# Substitutions in a minibinder against gamma-glutamylcyclotransferase

The target was a gamma-glutamylcyclotransferase from Hyphomicrobiales, possibly a single domain of the full protein. The site consisted mostly of strand residues, along with a proline-containing loop and part of a helix.

Target sequence: MTSRLYFAYGSNMDRAHMARLCPQAEPYGVAALRSYKYVMAASGFATVIPWPGSFVHGVLWKVGPKEIAALDRYEDVAGGLYRAVHLPVKYNDRLLRALIYLASGDKTGVTPPGYIEKIVQAAKDWNFPAGYVEHLAKQSAAGAKRMR

Starting binder, 78 residues: QNFGMSIEEAKEYAKDLLKFAKEEYGKDFFEVDFEGDKEGIKSLLKKVEDKLKNGDLSEPQKEFLKMFILLLKFILNQ

Computed backbone of the complex, before any changes:
Amino acid sequence: MTSRLYFAYGSNMDRAHMARLCPQAEPYGVAALRSYKYVMAASGFATVIPWPGSFVHGVLWKVGPKEIAALDRYEDVAGGLYRAVHLPVKYNDRLLRALIYLASGDKTGVTPPGYIEKIVQAAKDWNFPAGYVEHLAKQSAAGAKRMR
Amino acid sequence: QNFGMSIEEAKEYAKDLLKFAKEEYGKDFFEVDFEGDKEGIKSLLKKVEDKLKNGDLSEPQKEFLKMFILLLKFILNQ
Repeated sequence: MTSRLYFAYGSNMDRAHMARLCPQAEPYGVAALRSYKYVMAASGFATVIPWPGSFVHGVLWKVGPKEIAALDRYEDVAGGLYRAVHLPVKYNDRLLRALIYLASGDKTGVTPPGYIEKIVQAAKDWNFPAGYVEHLAKQSAAGAKRMR
Repeated sequence: QNFGMSIEEAKEYAKDLLKFAKEEYGKDFFEVDFEGDKEGIKSLLKKVEDKLKNGDLSEPQKEFLKMFILLLKFILNQ
């Protein structure tokens, strides 16, 4: 198979955004990255960090070389904003190898409210469990209070 | 948090991660079978730690092993 799986947990879960970025990408399904938790990077954009006992919901996309090149540019891999890794994600009863972008560094930041709301809407559109969607929404509220 | 794993779920995931590593990185990447008792988990943790410290690893492999270590420590601290 020439296609690979890409796990999106942030802005690239939005179908319209992904279609503009990667027109040939096809949705594969909803999956979980286990032993990680969702946080906001120092940049103010989404990332995930290892956190035993937790998980992150996301969307698997089928992607080819052109799409991976576009993703690498979007995530500014050459500039060191994000790094590309391959990790197991749980899809149904299987672990599948998936391309994932992680923020460089371990520090977290605060996200403007408009950013996380877009991710929450994408999670709803993919029918993520309501508890997980509520958890994502709380990231924006907690960040807003601390920004004072 | 409502995302917590039971000890049994964490052990099952650790078994799946060991299987995943052998399939993706080769049978000789870890020369150990999964044993779910405390001594087995301790032995596996030491092997994973040794591989991270002494192995010739890609960055994706390092990220995988760091997560695996954290999971095994989580199991042992319960």

All structures and effects described here were computed, and none was confirmed by experiment.

In the starting model, binder helix 1 lay against target Arg34, Pro88, Leu95 and Arg97. Helix 3 ran from the target strand carrying Arg83 and Val85 across to Pro50 and Pro52. The binder's N-terminal loop reached target Gly53, Phe55, Tyr132 and His135. Each variant was made from the best design so far, called the current lead, and compared with it.

## L70F

The L70F substitution in helix 3 had a negative predicted effect. Binder Leu70 had rested against target Pro50 and Pro52, whereas the variant could not be placed on the target with confidence. Aromatic rings often pack well against proline, but this space may have been too tight for a larger, more rigid side chain. The starting design remained the current lead.

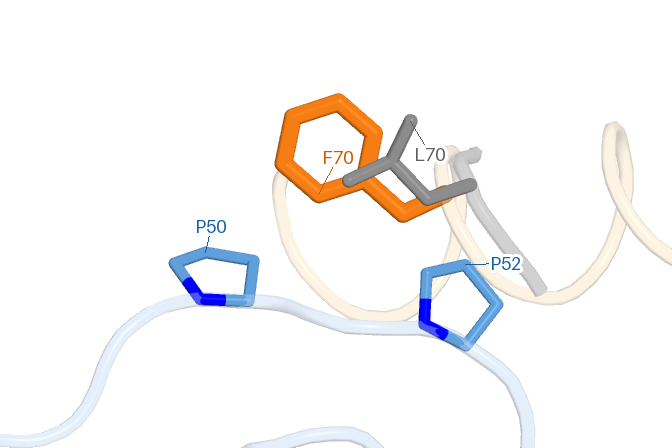
L70F is shown beside target Pro50 and Pro52, with the old side chain in gray, the new one in orange and target residues in blue. Only one of the repeated predictions is pictured each time, with dashes for its possible hydrogen bonds; the description keeps to bonds found in a majority of the models.

## F20Y

For F20Y, in helix 1, the predicted effect was strongly positive. Binder Tyr20 lay against target Pro88, Leu95 and Arg97, just as Phe20 had, so the contacts did not explain the gain. Tyrosine keeps the ring and adds a hydroxyl, which may have suited a hydrophobic patch bordered by arginine and solvent. This variant became the current lead.

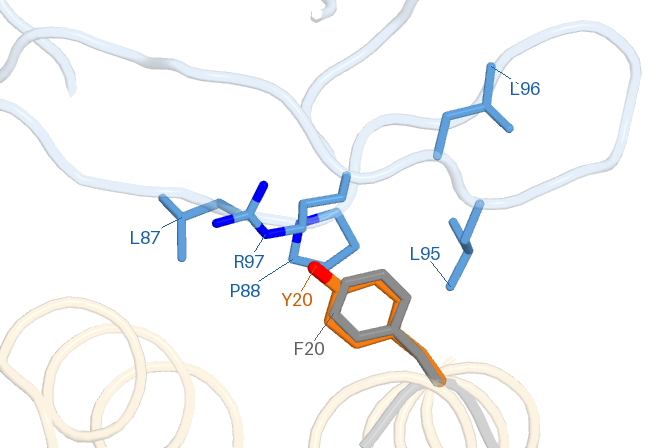
F20Y is shown with target Leu87, Pro88, Leu95, Leu96 and Arg97.

## F74Y

Near the end of helix 3, F74Y was roughly neutral in its predicted effect. Binder Tyr74 kept the phenylalanine's contact with target Pro52 and also reached Gly53. The extra contact brought no clear benefit, and the current lead kept Phe74.

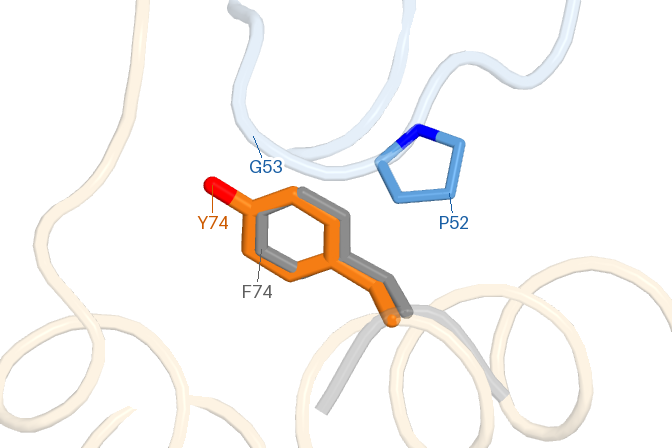
F74Y is shown next to target Pro52 and Gly53.

## Y13F

Y13F, in helix 1, left the prediction essentially unchanged. Binder Tyr13 had formed a hydrogen bond to the backbone of target Arg34 while packing against Arg34 and Leu95. Phe13 lost the bond but preserved the packing, suggesting that the hydroxyl added little. An interface hydrogen bond often only replaces one made to water. Tyr13 was retained.

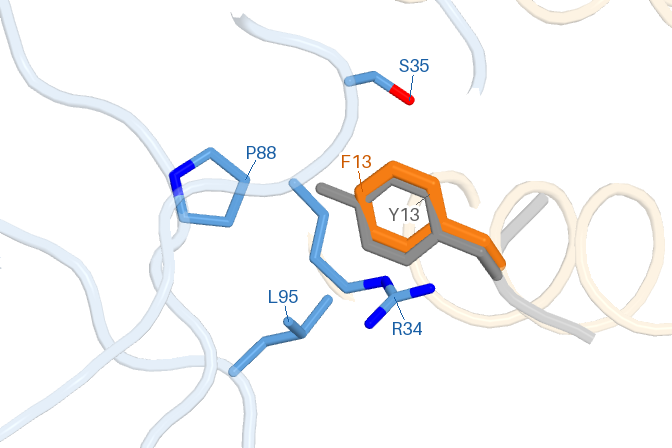
Y13F is shown among target Arg34, Ser35, Pro88 and Leu95.

## E63V

A large negative predicted effect followed from E63V in helix 3. Binder Glu63 had made a salt bridge with target Arg83 and leaned on Leu87 and Leu102; with valine, no reliable arrangement of the complex emerged. Valine is short and uncharged, so it cannot pair with arginine, and the loss of that pairing was a plausible cause. The variant was discarded.

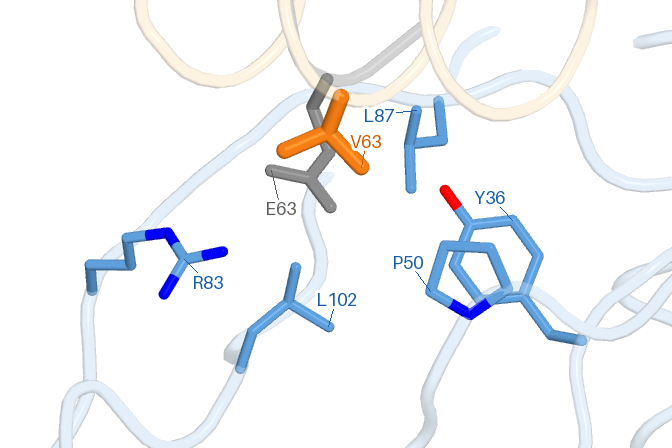
E63V, laid onto the earlier design's pose, is shown with target Tyr36, Pro50, Arg83, Leu87 and Leu102.

## L70P

The predicted effect of L70P was negative. Binder Pro70 still touched target Pro52 but no longer reached Pro50. Elsewhere, binder Glu63 picked up target Val85 and binder Phe3 lost target Tyr132, hinting at a shift across the interface. Proline has less reach than leucine and lacks the amide hydrogen that a helix uses, so both packing and helix geometry may have suffered. Leu70 stayed.

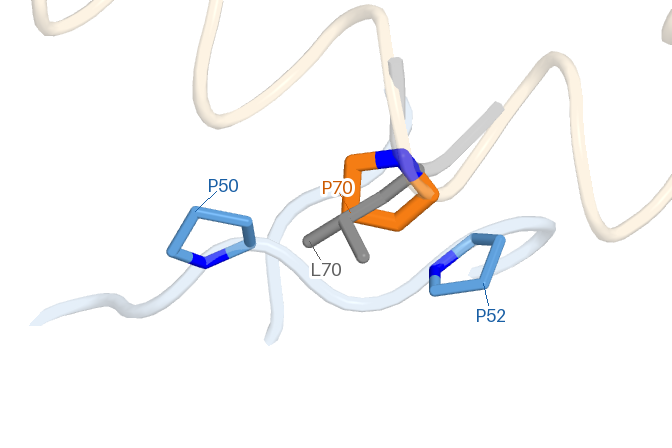
L70P is shown beside target Pro50 and Pro52.

## F3W, Y13D, Y20Q and E24D

Together, F3W, Y13D, Y20Q and E24D had a strongly negative predicted effect. In the current lead, Phe3 of the binder's N-terminal loop touched target Phe55, Gly131, Tyr132 and His135. On helix 1, Tyr13 and Tyr20 shared target Leu95, while Tyr20 and Glu24 both met target Arg97.

The variant's position on the target was uncertain. Replacing two rings with smaller polar groups probably stripped helix 1 of much of its packing surface, although the bulkier tryptophan or shorter Asp24 could also have contributed. None of these substitutions was kept.

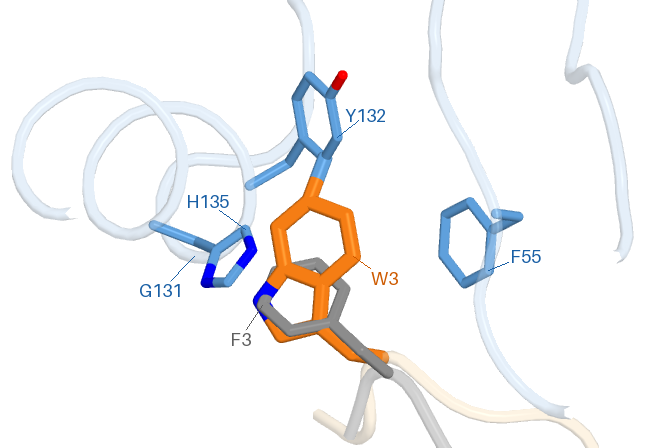
F3W is shown with target Phe55, Gly131, Tyr132 and His135.

## F74K

With F74K, the predicted effect was large and negative. Binder Lys74 still contacted target Pro52, as Phe74 had, but binder Phe3 lost target Phe55 and Tyr132. The local contacts alone did not account for the result. A flexible, charged side chain may have covered the proline less well than the flat ring of phenylalanine or tyrosine. The current lead was unchanged.

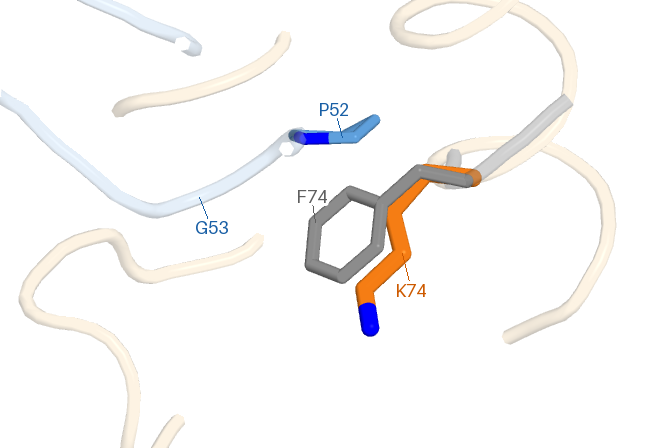
F74K is shown next to target Pro52 and Gly53.

## L17S, Y20F, L57F and M67F

Combining L17S, Y20F, L57F and M67F produced a strongly negative predicted effect. Binder Leu17, in helix 1, had only grazed target Pro88 and Leu95, and Leu57, in a binder loop, had no consistent target partner. Met67 in helix 3 had lain against target Ser35 and Tyr36.

No dependable model of the new complex was obtained. Y20F reversed the earlier favorable substitution beside target Pro88, Leu95 and Arg97, while serine might have destabilized helix 1 and the added rings might have crowded their neighbors. These possibilities could not be separated, and the set was dropped.

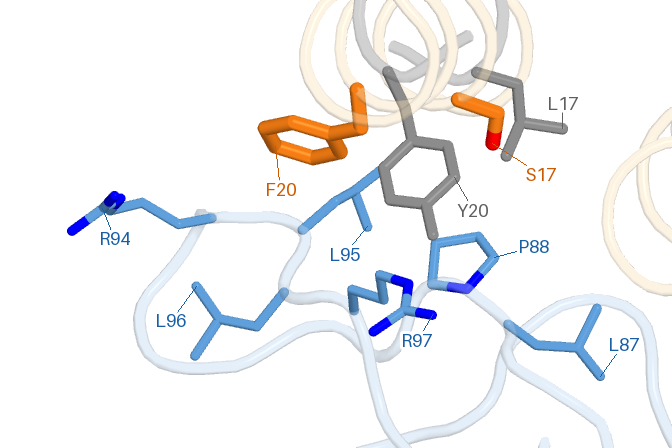
Y20F and L17S, laid onto the earlier design's pose, are shown with target Leu87, Pro88 and Arg94 through Arg97.

## K46E

K46E, a charge reversal in helix 2, had an approximately neutral predicted effect. Neither the lysine nor the glutamate made lasting contact with the target, which probably explained the tolerance. The current lead kept Lys46.

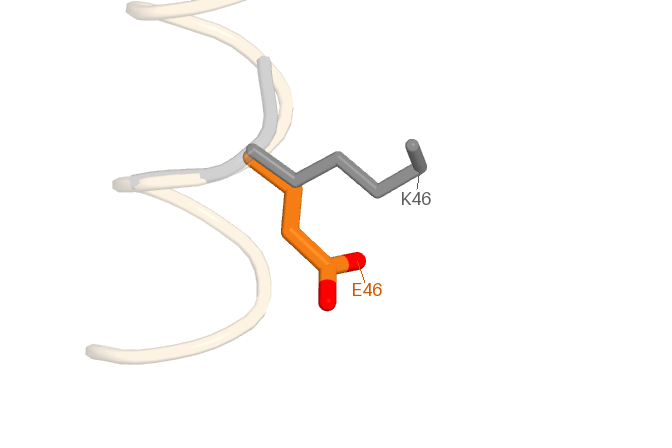
K46E is shown with no target residue close enough to be drawn.

## E63M

The prediction for E63M was strongly negative. Binder Glu63 had engaged target Arg83, Leu87 and Leu102, but the methionine variant found no convincing placement. Methionine is about as long as glutamate, favors helices and can pack against leucines. Since it fared poorly too, the negative charge missing from both valine and methionine seemed the likeliest requirement. Glu63 was retained.

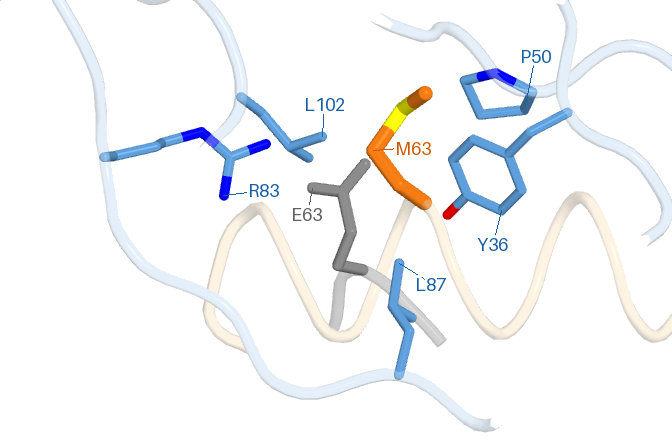
E63M is shown with target Tyr36, Pro50, Arg83, Leu87 and Leu102.

## F3G, G4K, M67A and F74Y

The joint predicted effect of F3G, G4K, M67A and F74Y was positive. Binder Gly3 gave up the ring's contacts with target Phe55, Gly131, Tyr132 and His135 and merely brushed Gly53. Binder Lys4, like the glycine before it, only skimmed that same residue. Position 67 moved from target Ser35 and Tyr36 to Tyr36 and Pro50, and position 74 stayed on Pro52. Binder Glu63 lost its contact with target Leu87.

These contacts offered no clear explanation. A small, helix-favoring alanine may have let helix 3 settle more comfortably, but only F74Y had been tested alone, and it had been neutral. The ring at position 3 was evidently dispensable in this combination. The variant became the current lead, carrying all four substitutions forward.

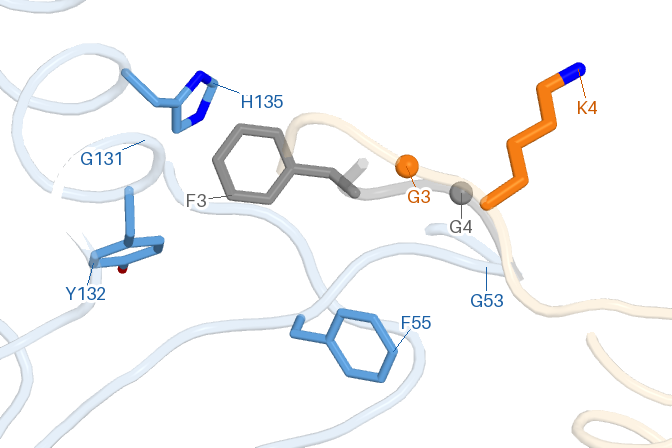
F3G and G4K are shown with target Gly53, Phe55, Gly131, Tyr132 and His135.

## L70F alongside Ala67

Made on the new lead, L70F had a strongly negative predicted effect. Binder Leu70 had still been resting on target Pro50 and Pro52, and phenylalanine again left the complex poorly defined. Having a smaller residue at position 67, one helical turn away, apparently did not make room for the ring. Leucine was kept.

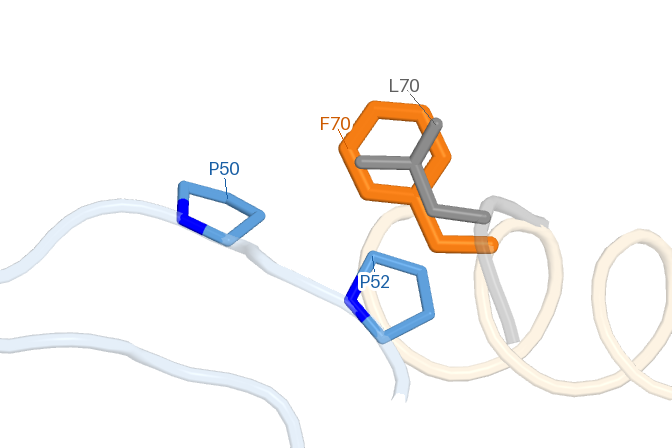
L70F is shown against target Pro50 and Pro52.

## K4L, L17M, E24P and Y74F

For the variant carrying K4L, L17M, E24P and Y74F, the predicted effect was large and negative. Binder Lys4 had made only glancing contact with target Gly53, as had binder Leu17 with target Pro88 and Leu95. In this lead, binder Glu24 both packed against target Arg97 and formed a salt bridge with it, and binder Tyr74 covered target Pro52.

The variant could not be positioned reliably. E24P was a reasonable suspect, because it removed a charge pair and put proline in a helix, but its contribution was not isolated. The current lead stood.

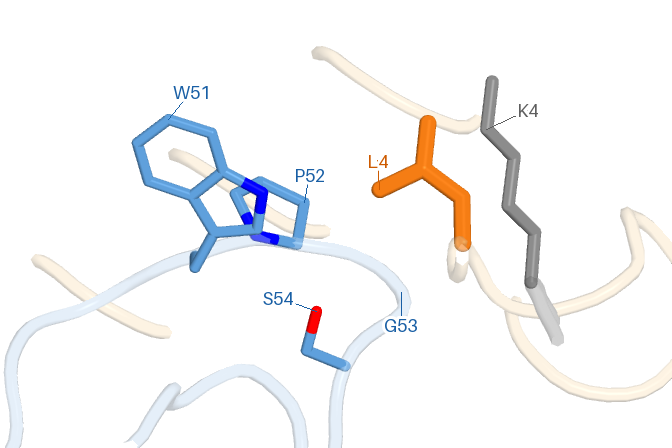
K4L, laid onto the earlier design's pose, is shown with target Trp51, Pro52, Gly53 and Ser54.

## P60S

Near the start of helix 3, P60S brought a large positive predicted effect. Binder Pro60 had touched target Val85 and His86. Ser60 gave up Val85, stayed against His86 and formed a hydrogen bond to its backbone. Binder Asn2 also gained a contact with target Tyr132.

A strand can expose backbone groups that need partners, and serine can offer hydrogen bonds that proline's ring cannot. The new bond plausibly anchored this end of the helix. The variant became the current lead.

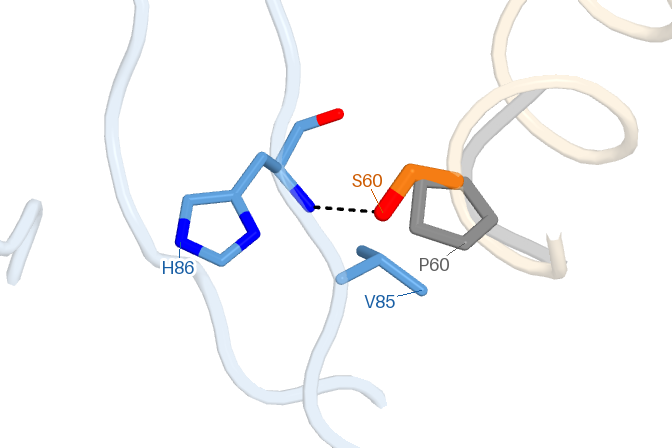
P60S is shown beside target Val85 and His86.

## Y74F

Y74F on its own made no appreciable predicted difference. Either ring lay against target Pro52, consistent with the earlier neutral exchange in the opposite direction. Binder Asn2 lost its contact with target Tyr132, which suggested that this contact mattered little. The current lead kept Tyr74.

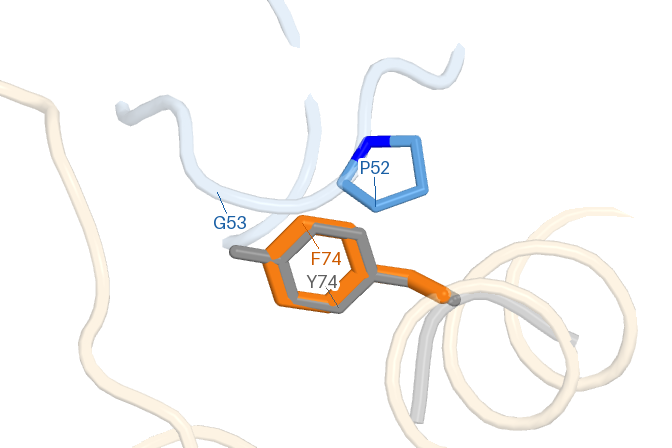
Y74F is shown next to target Pro52 and Gly53.

## The final design: F3G, G4K, F20Y, P60S, M67A and F74Y

The best design overall was the lead established by P60S. Relative to the starting binder, its six substitutions had a strongly positive predicted effect, and its interface was modelled with confidence.

Final sequence: QNGKMSIEEAKEYAKDLLKYAKEEYGKDFFEVDFEGDKEGIKSLLKKVEDKLKNGDLSESQKEFLKAFILLLKYILNQ

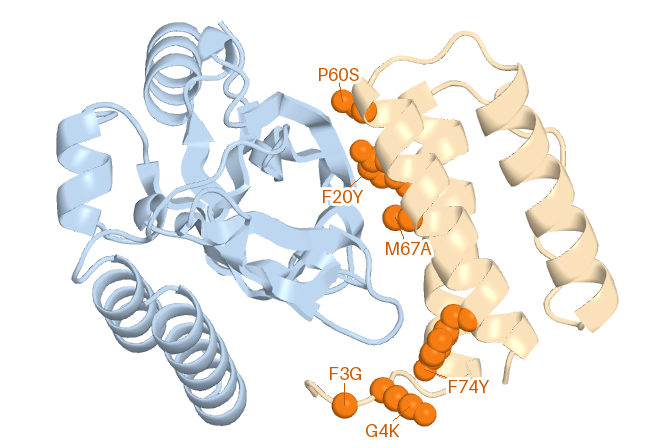
The whole final complex is shown with the target in pale blue, the binder in pale orange and the side chains that differ from the start as orange spheres.

## What this target wants from a binder

On binder helix 1, the predictions favored aromatic packing around target Leu95. Tyrosine was much preferred to phenylalanine at position 20, against target Pro88, Leu95 and Arg97, while either ring served at position 13 beside target Arg34. Binder Asp16 against target Leu95 and binder Glu24 paired with target Arg97 completed this face, though neither was tested alone.

On helix 3, they favored serine at position 60, hydrogen-bonded to the backbone of target His86, and glutamate at 63, opposite target Arg83. Leucine suited position 70 against target Pro50 and Pro52, and either phenylalanine or tyrosine suited 74 over Pro52. Binder Phe64 covered target Pro88 but was never varied. Alanine at 67, facing target Tyr36 and Pro50, was favored only as part of a group, as were binder Gly3 and Lys4.

The predictions argued against hydrophobic replacements for binder Glu63, phenylalanine or proline at 70, and lysine at 74. Less directly, since the evidence came from combined substitutions, they also argued against replacing the helix 1 rings with smaller polar side chains or putting proline at position 24.